# Nanobody variants against RNA polymerase II subunit RPB7

The target is DNA-directed RNA polymerase II subunit RPB7: MFYHISLEHEILLHPRYFGPMLSDTVRQMLFTEVEGTCTGKYGFVIAVTTIDDIGSGMVQPGRGFVLYPIKYKAIVFRPFKGEVLDAIVSQVNKIGLFCEIGPMQCFISRHVSRATGLGSRLFFLVF

The starting nanobody, numbered sequentially along its chain: QVQLVESGGGLVQPGRSLRLSCAASGYTLSNYNMAWYRQAPGKQRELVASITRKGFIYYADSVKGRFTISRDNGKNTVYLQMNSLKPEDTAVYYCNVLASDYWGQGTQVTVSS

In silico complex, binder last:
Amino acid sequence: MFYHISLEHEILLHPRYFGPMLSDTVRQMLFTEVEGTCTGKYGFVIAVTTIDDIGSGMVQPGRGFVLYPIKYKAIVFRPFKGEVLDAIVSQVNKIGLFCEIGPMQCFISRHVSRATGLGSRLFFLVF
Amino acid sequence: QVQLVESGGGLVQPGRSLRLSCAASGYTLSNYNMAWYRQAPGKQRELVASITRKGFIYYADSVKGRFTISRDNGKNTVYLQMNSLKPEDTAVYYCNVLASDYWGQGTQVTVSS
Repeated sequence: MFYHISLEHEILLHPRYFGPMLSDTVRQMLFTEVEGTCTGKYGFVIAVTTIDDIGSGMVQPGRGFVLYPIKYKAIVFRPFKGEVLDAIVSQVNKIGLFCEIGPMQCFISRHVSRATGLGSRLFFLVF
Repeated sequence: QVQLVESGGGLVQPGRSLRLSCAASGYTLSNYNMAWYRQAPGKQRELVASITRKGFIYYADSVKGRFTISRDNGKNTVYLQMNSLKPEDTAVYYCNVLASDYWGQGTQVTVSS
């Protein structure tokens, strides 16, 4: 299921990126670092929708990197237990099959292949 | 600076359709996640639909099956096709580069008899 939720992330910014484009750089780093990833209990991050706070930077020892705590909102994909999902089969081999559910890649064991589908499309129970 | 210009709003009867357009200048839209928000009088601005640079699409539950977001990278434009319009869809609709300060001026959509 898709949710719009508040999340936090830390960006480590190299000094070469200081300047008038800082805000754009931080946004791009945030997208690159969080989109398509799993963030704890909240599932897969599909897209950042807002950046709510860019905190005070903490200069790190050594090369002058700056750590920025970011508060943001994102659309996340979090399957719940018992949910039936559409999947696209990506690979089949002797131990099972690999499939894609939105941004998420899954493996289904041959022993538990109770998926029902149309062509390359499957429905299966989320554990 | 990035400029976003919405158009296509208007007054329509319930059950009719409208197509909103958001044209951009200053940046190439294909590099960004784009969204439509709306704000009804006295309510908070809400996310209606979004399309990522990779083409992933999200719809709010209230518009699923009725609205379609799309992007024409050749025209640097994002669209919102709104079918089966309801009075509850009455709002100012805004185009936005997700997670940015880049907003359009808004276009009014009014659905009433």

Nothing here was measured: every structure and every outcome is a computational prediction.

## CDR2 and the surface around the target's Ile46

The first variant, p.Tyr32His + p.Phe56Thr + p.Tyr58Gln + p.Asn96Thr, ranks worse than the starting design. In that design, CDR2's Phe56 rests against the target's Ile46, Gly102 and Pro103, and Tyr58 against its Phe2 and Ile75. Binder positions 32 and 96 make no lasting contact. The variant cannot be placed reliably, perhaps because smaller polar side chains replace aromatic rings on a nonpolar surface. The starting design remains the running best.

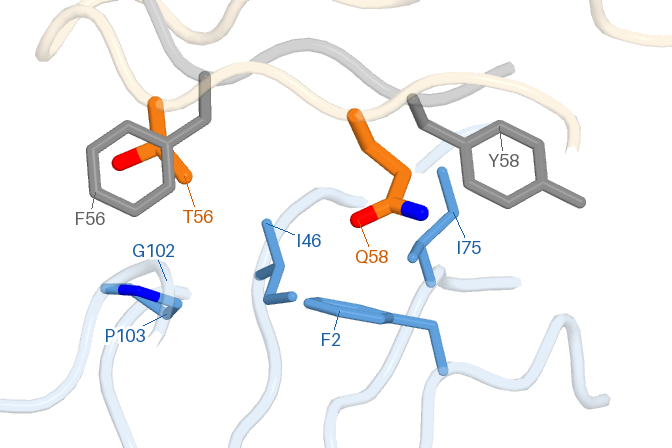
p.Phe56Thr and p.Tyr58Gln near the target's Phe2, Ile46, Ile75 and Pro103, with old side chains in gray, new ones in orange and target residues in blue. Each close-up shows one of several predicted models, with close polar atoms joined by dashes; the discussion ignores those that don't recur across predictions.

With p.Thr52Met + p.Phe56Trp, predicted affinity increases. Thr52 only grazes the target's Ile46 and Ala47, whereas Met52 lies against both and reaches Ile75. Trp56 keeps the phenylalanine's partners and adds the target's Phe2, while CDR3's Ala99 gains side contact with the target's Thr49. Fuller coverage of nonpolar surface is a likely reason, though neither mutation can take the credit alone. Both enter the running best.

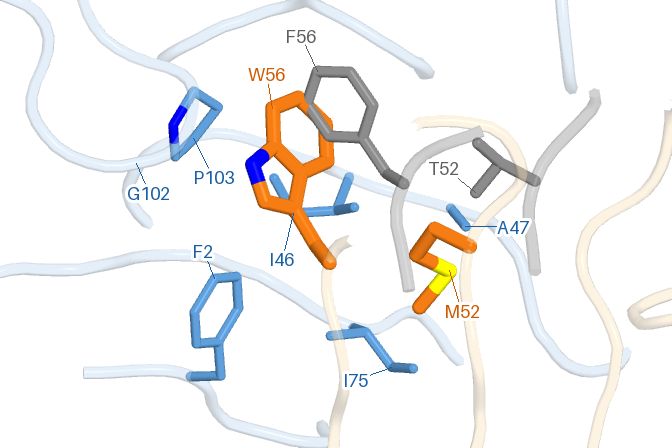
p.Phe56Trp and p.Thr52Met among the target's Phe2, Ile46, Ala47, Ile75 and Pro103.

## Side chains in CDR1

p.Tyr32Asn leaves the ranking essentially unchanged. Neither the ring nor the smaller amide touches the target consistently, and the mutation is not kept.

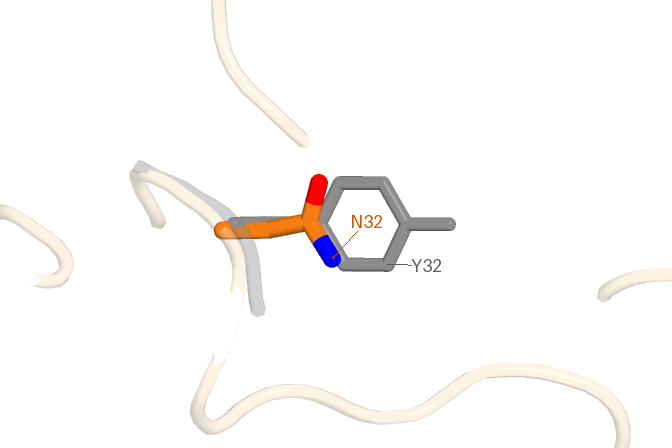
p.Tyr32Asn, with no target residue close enough to draw.

p.Leu29Ile + p.Tyr32Asn is also about level with the running best. Both positions stay clear of the target before and after, so there is little at the interface to gain or lose. The pair is set aside.

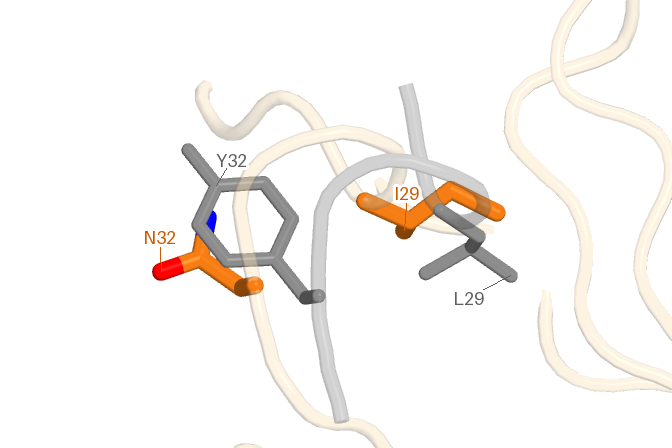
p.Leu29Ile and p.Tyr32Asn, with no target residue near enough to appear.

## CDR3 between a target helix and strand

p.Met52Thr + p.Trp56Phe + p.Tyr58Phe + p.Ala99Asp brings a large predicted loss. In the running best, Ala99 nestles against the target's helical Phe31 and the strand residues Val48 and Thr49, and its backbone hydrogen-bonds to Arg27 and to the backbone of Thr49. The variant has no dependable binding position. A carboxylate may be costly in so snug a site, but the earlier CDR2 changes are also undone and Tyr58 loses its hydroxyl.

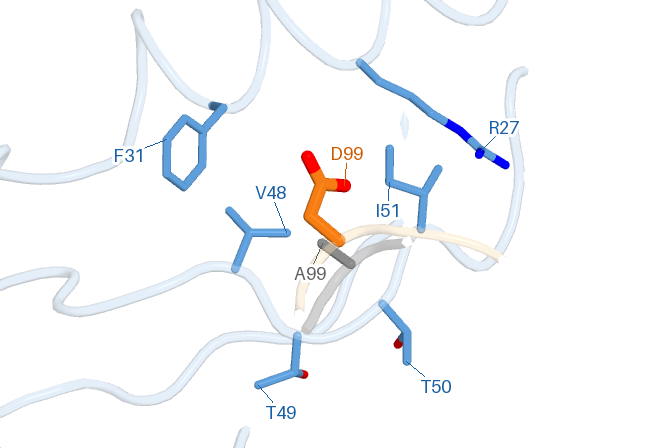
p.Ala99Asp beside the target's Arg27, Phe31, Val48 and Thr49.

p.Trp56Tyr + p.Ala99Arg is computed to be unfavorable, and its placement is uncertain. Tyrosine offers less ring surface than tryptophan to the target's Phe2, Ile46 and Pro103. Arginine puts a long, positive side chain where a methyl group sits, near the target's own Arg27. Either could contribute, and neither is kept.

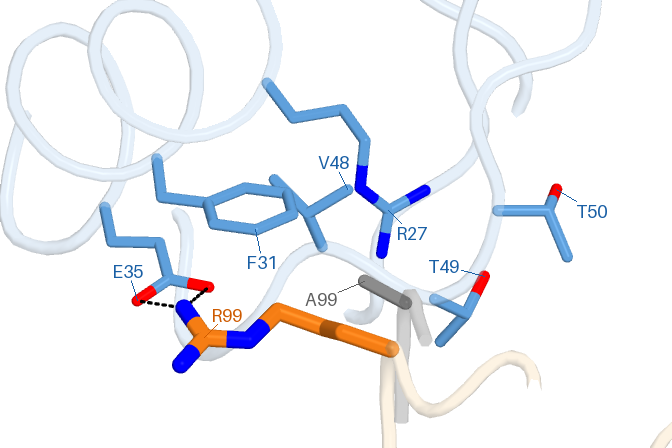
p.Ala99Arg with the target's Arg27, Phe31, Glu35 and Thr49.

p.Ser100Met + p.Asp101Trp ranks better. The old side chains merely brush the target's Arg27, and both new ones lie against it. Trp101 also meets the target's Ser23, Ile51 and Ile54 and hydrogen-bonds to the Ser23 backbone. Elsewhere, the binder's Tyr37 and Leu47 engage the target's Thr49 and Trp56 reaches Ile75, while Met52 gives up Ile46 and Ile75. An arginine has a nonpolar stem, and covering it may be part of the benefit. Both mutations are carried forward.

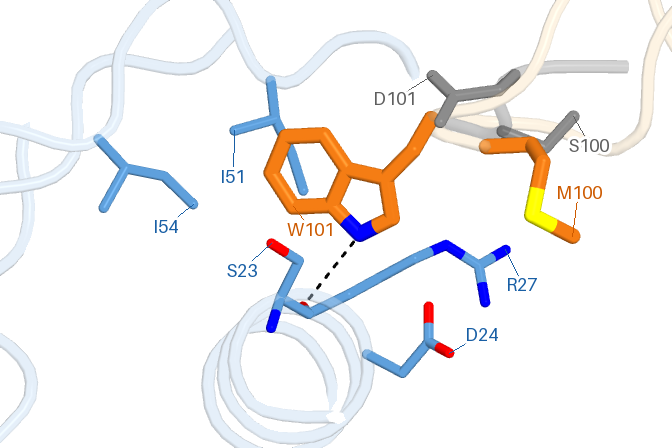
p.Asp101Trp and p.Ser100Met near the target's Ser23, Arg27, Ile51 and Ile54.

Predicted affinity decreases sharply with p.Val97Asp + p.Ala99Leu. Val97 has only a glancing contact with the target's Arg27, but Ala99 is closely surrounded, and leucine may be too bulky there even though it is nonpolar. The new charge at binder position 97 could also disturb the loop. No convincing complex emerges, and the running best stands.

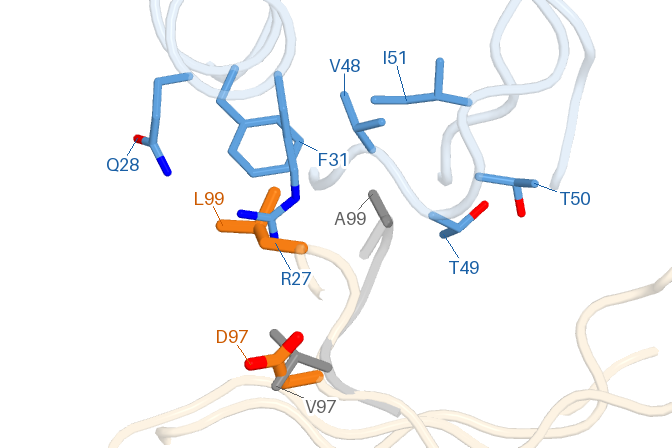
p.Ala99Leu and p.Val97Asp, laid onto the earlier design's pose, near the target's Arg27, Phe31, Val48 and Thr49.

## Position 32 in CDR1

On the present running best, p.Tyr32Asn gives a predicted gain and is kept. Neither side chain makes a persistent contact with the target, so the contacts do not explain the result. The same mutation made no difference earlier, which shows how an outcome can depend on the rest of the sequence.

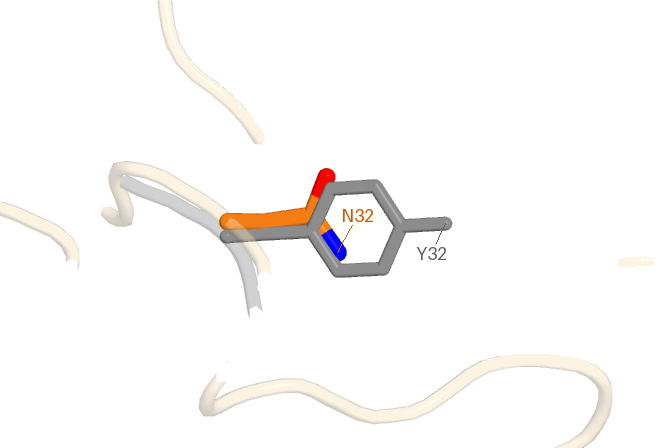
p.Tyr32Asn, with no target residue within drawing range.

## Along the target's Arg27, Thr49 and Ile75

p.Ser50Val + p.Val97Ile + p.Leu98Val + p.Trp101Met is far inferior by the score. Before the change, Leu98 leans on the target's Thr49 and bonds through its backbone to Arg27, while Trp101 covers Ser23, Asp24 and Arg27. Binder residues 50 and 97 are marginal to the interface. A shorter side chain at 98 and the missing ring at 101 might weaken these contacts, but the variant's position is too uncertain to tell. It is dropped.

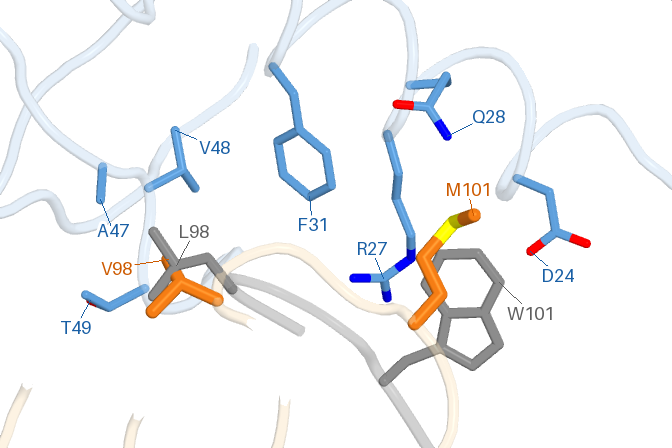
p.Trp101Met and p.Leu98Val with the target's Asp24, Arg27, Phe31 and Thr49.

p.Ala99Val + p.Trp101Tyr ranks much worse too, with no well-defined complex. By now Ala99 touches the target's Phe31 and the whole stretch from Val48 to Ile51. Valine branches right beside the backbone and could crowd the hydrogen bonding to Thr49, although the smaller ring at binder position 101 may share the blame.

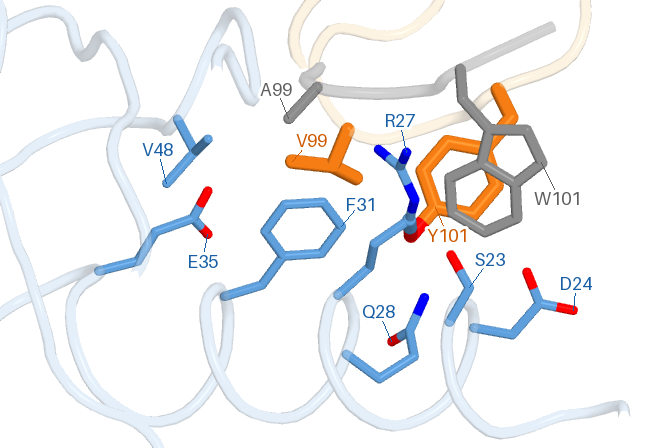
p.Ala99Val and p.Trp101Tyr near the target's Ser23, Asp24, Arg27, Phe31 and Val48.

For p.Ser50Ala + p.Leu98Ile + p.Ala99Glu + p.Met100Leu, the result is a steep predicted loss. The CDR3 residues being replaced all touch the target's Arg27 or Thr49, and the variant finds no reliable placement. Most of these swaps are chemically mild, so suspicion falls on a long, charged glutamate in the alanine's site, though it is not tested alone.

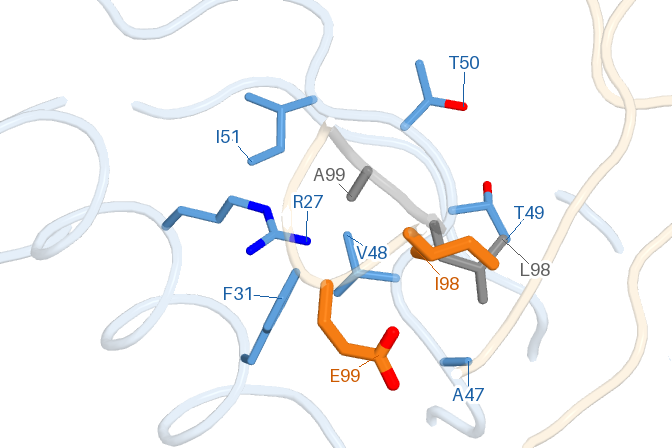
p.Ala99Glu and p.Leu98Ile, laid onto the earlier design's pose, beside the target's Arg27, Phe31 and Thr49.

p.Tyr58Phe + p.Leu98Gly is computed to be strongly unfavorable. Tyr58 touches the target's Phe2, His4 and Ile75 and hydrogen-bonds to the His4 backbone, a bond that phenylalanine's side chain cannot make. Glycine removes the side chain that meets the target's Thr49 and may loosen CDR3. The model cannot settle on a binding position, and the running best is unchanged.

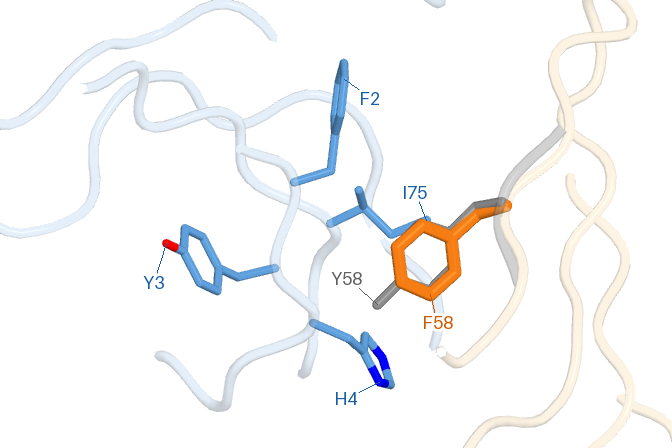
p.Tyr58Phe beside the target's Phe2, Tyr3, His4 and Ile75.

The single mutation p.Met100Glu ranks far worse. Met100 lies against the target's Arg27, and one might expect glutamate to form a salt bridge there. Instead, Glu100 makes no sustained contact at all. CDR2 adjusts too, with Met52 regaining the target's Ile46 and Ile75 and Trp56 losing Ile75. Losing the Arg27 contact without a polar bond in return probably contributes, and methionine stays.

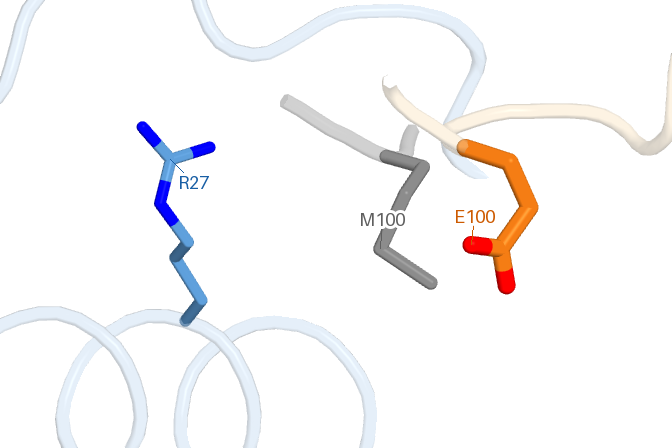
p.Met100Glu and the target's Arg27.

With p.Tyr58Ser + p.Ala99Arg, predicted affinity decreases greatly and the complex becomes poorly defined. Serine cannot stand in for a ring that spans the target's Phe2, His4 and Ile75, and arginine again looks oversized for the space between Phe31 and the strand. Their separate effects are unknown, and both are discarded.

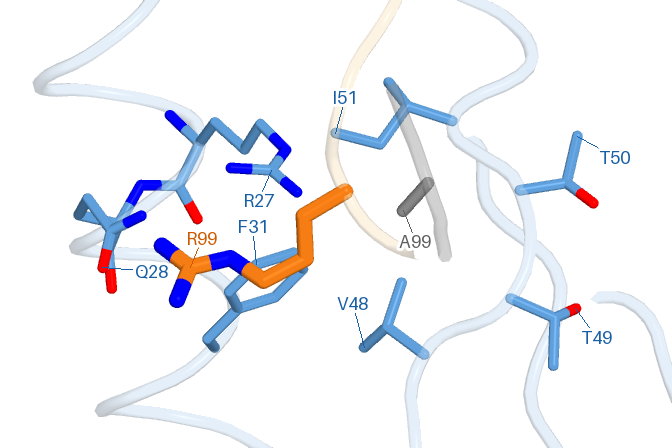
p.Ala99Arg, laid onto the earlier design's pose, among the target's Arg27, Phe31, Val48 and Thr49.

p.Ser50Tyr + p.Trp56Met + p.Ala99Asn + p.Met100Ser produces a heavy predicted loss. It adds bulk where Ser50 skims the target's Ile75, removes the ring lying on Gly102 and Pro103, enlarges the binder's residue 99 and shortens the side chain against Arg27. With no trustworthy placement, these possible causes cannot be separated. The running best holds.

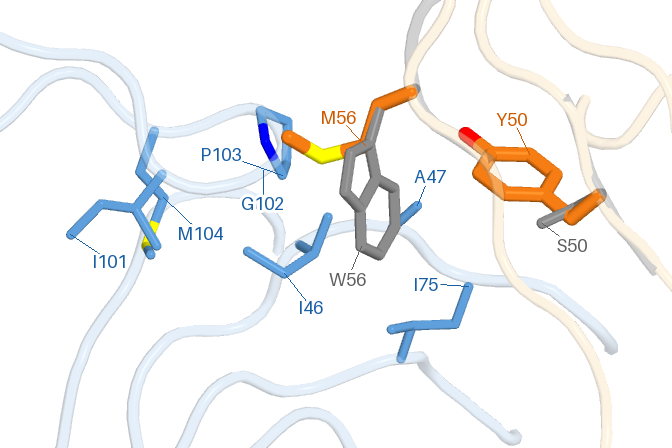
p.Trp56Met and p.Ser50Tyr, laid onto the earlier design's pose, near the target's Ile46, Ile75, Gly102 and Pro103.

## The CDR loops and the target's Arg27 to Glu35

p.Ser30Arg + p.Met52Ser + p.Met100Thr + p.Trp101Asp is superior by the score and becomes the running best. Arg30, like the serine before it, makes no steady contact, and Ser52 only grazes the target's Ile46 and Ala47. Thr100 preserves the contact with Arg27, while Asp101 gives up those of the tryptophan.

The nanobody also shifts on the target. Its Tyr37 loses the hydrogen bond to the target's Thr49, and its Leu47 leaves His4 and Thr49. In exchange, CDR1 engages the helix: the binder's Tyr27 and Asn32 hydrogen-bond to the target's Arg27, and the backbone of Asn31 to Gln28. These bonds plausibly outweigh the lost packing, but no one mutation can be credited with the shift.

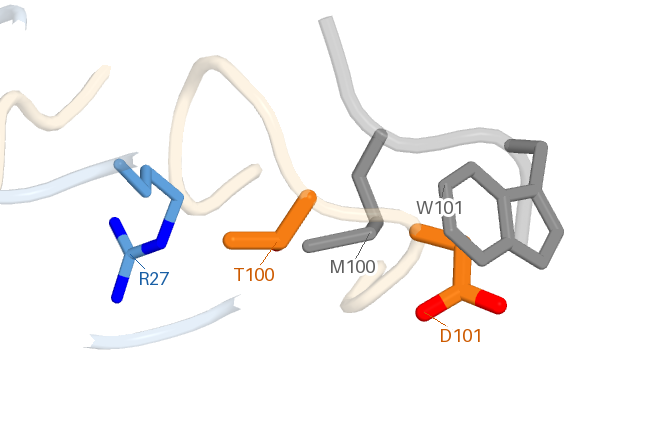
p.Trp101Asp and p.Met100Thr near the target's Arg27, with the old binder laid onto the new pose.

p.Asn33Tyr is computed to be highly unfavorable. Asn33 sits against the target's Ala47 and hydrogen-bonds to Glu35 and the backbone of Val48. A tyrosine probably cannot fit the same space or reproduce the compact amide's bonding, and the variant has no credible binding position. Asparagine stays.

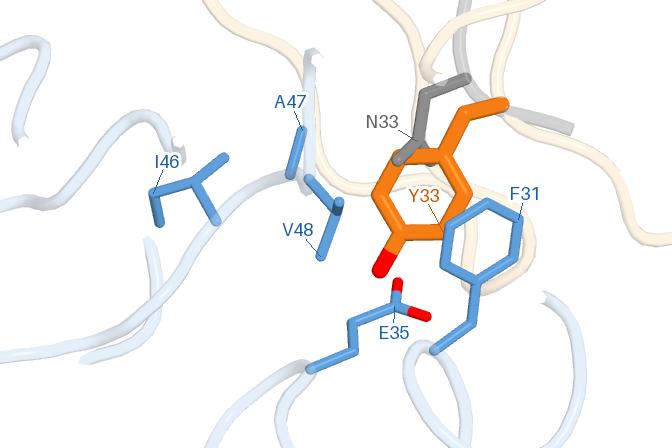
p.Asn33Tyr among the target's Phe31, Glu35, Ala47 and Val48.

## What the predictions favor

The best design overall carries p.Ser30Arg + p.Tyr32Asn + p.Thr52Ser + p.Phe56Trp + p.Ser100Thr relative to the start. It ranks far better than the starting nanobody, and its interface is predicted with confidence.

Its sequence is: QVQLVESGGGLVQPGRSLRLSCAASGYTLRNNNMAWYRQAPGKQRELVASISRKGWIYYADSVKGRFTISRDNGKNTVYLQMNSLKPEDTAVYYCNVLATDYWGQGTQVTVSS

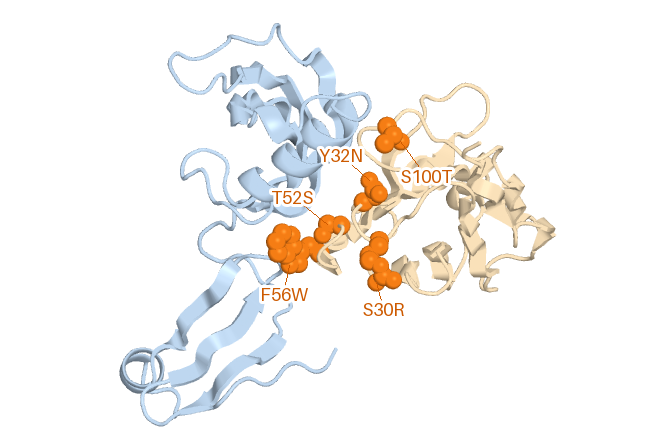
The whole final complex, with the target in pale blue, the binder in pale orange and side chains that differ from the start as orange spheres.

At the center, the predictions favor a very small side chain at binder position 99. Alanine fits between the target's Arg27, Phe31, Thr50 and Ile51 and pairs backbone to backbone with Thr49, which Leu98 also touches. Every variant with a larger residue at 99 ranks worse, although each carries other mutations too.

On the nonpolar surface, they favor aromatic rings: Trp56 over the target's Ile46, Gly102 and Pro103, reaching to Glu35 and Gly36, and Tyr58 against Phe2 and Ile75, supported at Ile75 by the framework's Leu47.

Around the helix, they favor well-placed polar groups. The binder's Asn33 bonds to the target's Glu35 and Val48 backbone, and its Arg53 forms a salt bridge with Glu35 while lying against Phe31 and bonding to its backbone. The target's Arg27 takes hydrogen bonds from the binder's Tyr27 and Asn32 and contact from an uncharged residue at 100, either threonine or, in the earlier pose, methionine. Bulk at binder positions 52 and 101 is dispensable once the pose shifts.

The clearest things to avoid, each tested alone, are tyrosine at binder position 33 and glutamate at 100. The combined variants also argue against enlarging Ala99, trimming Leu98 or removing the rings at 56 and 58.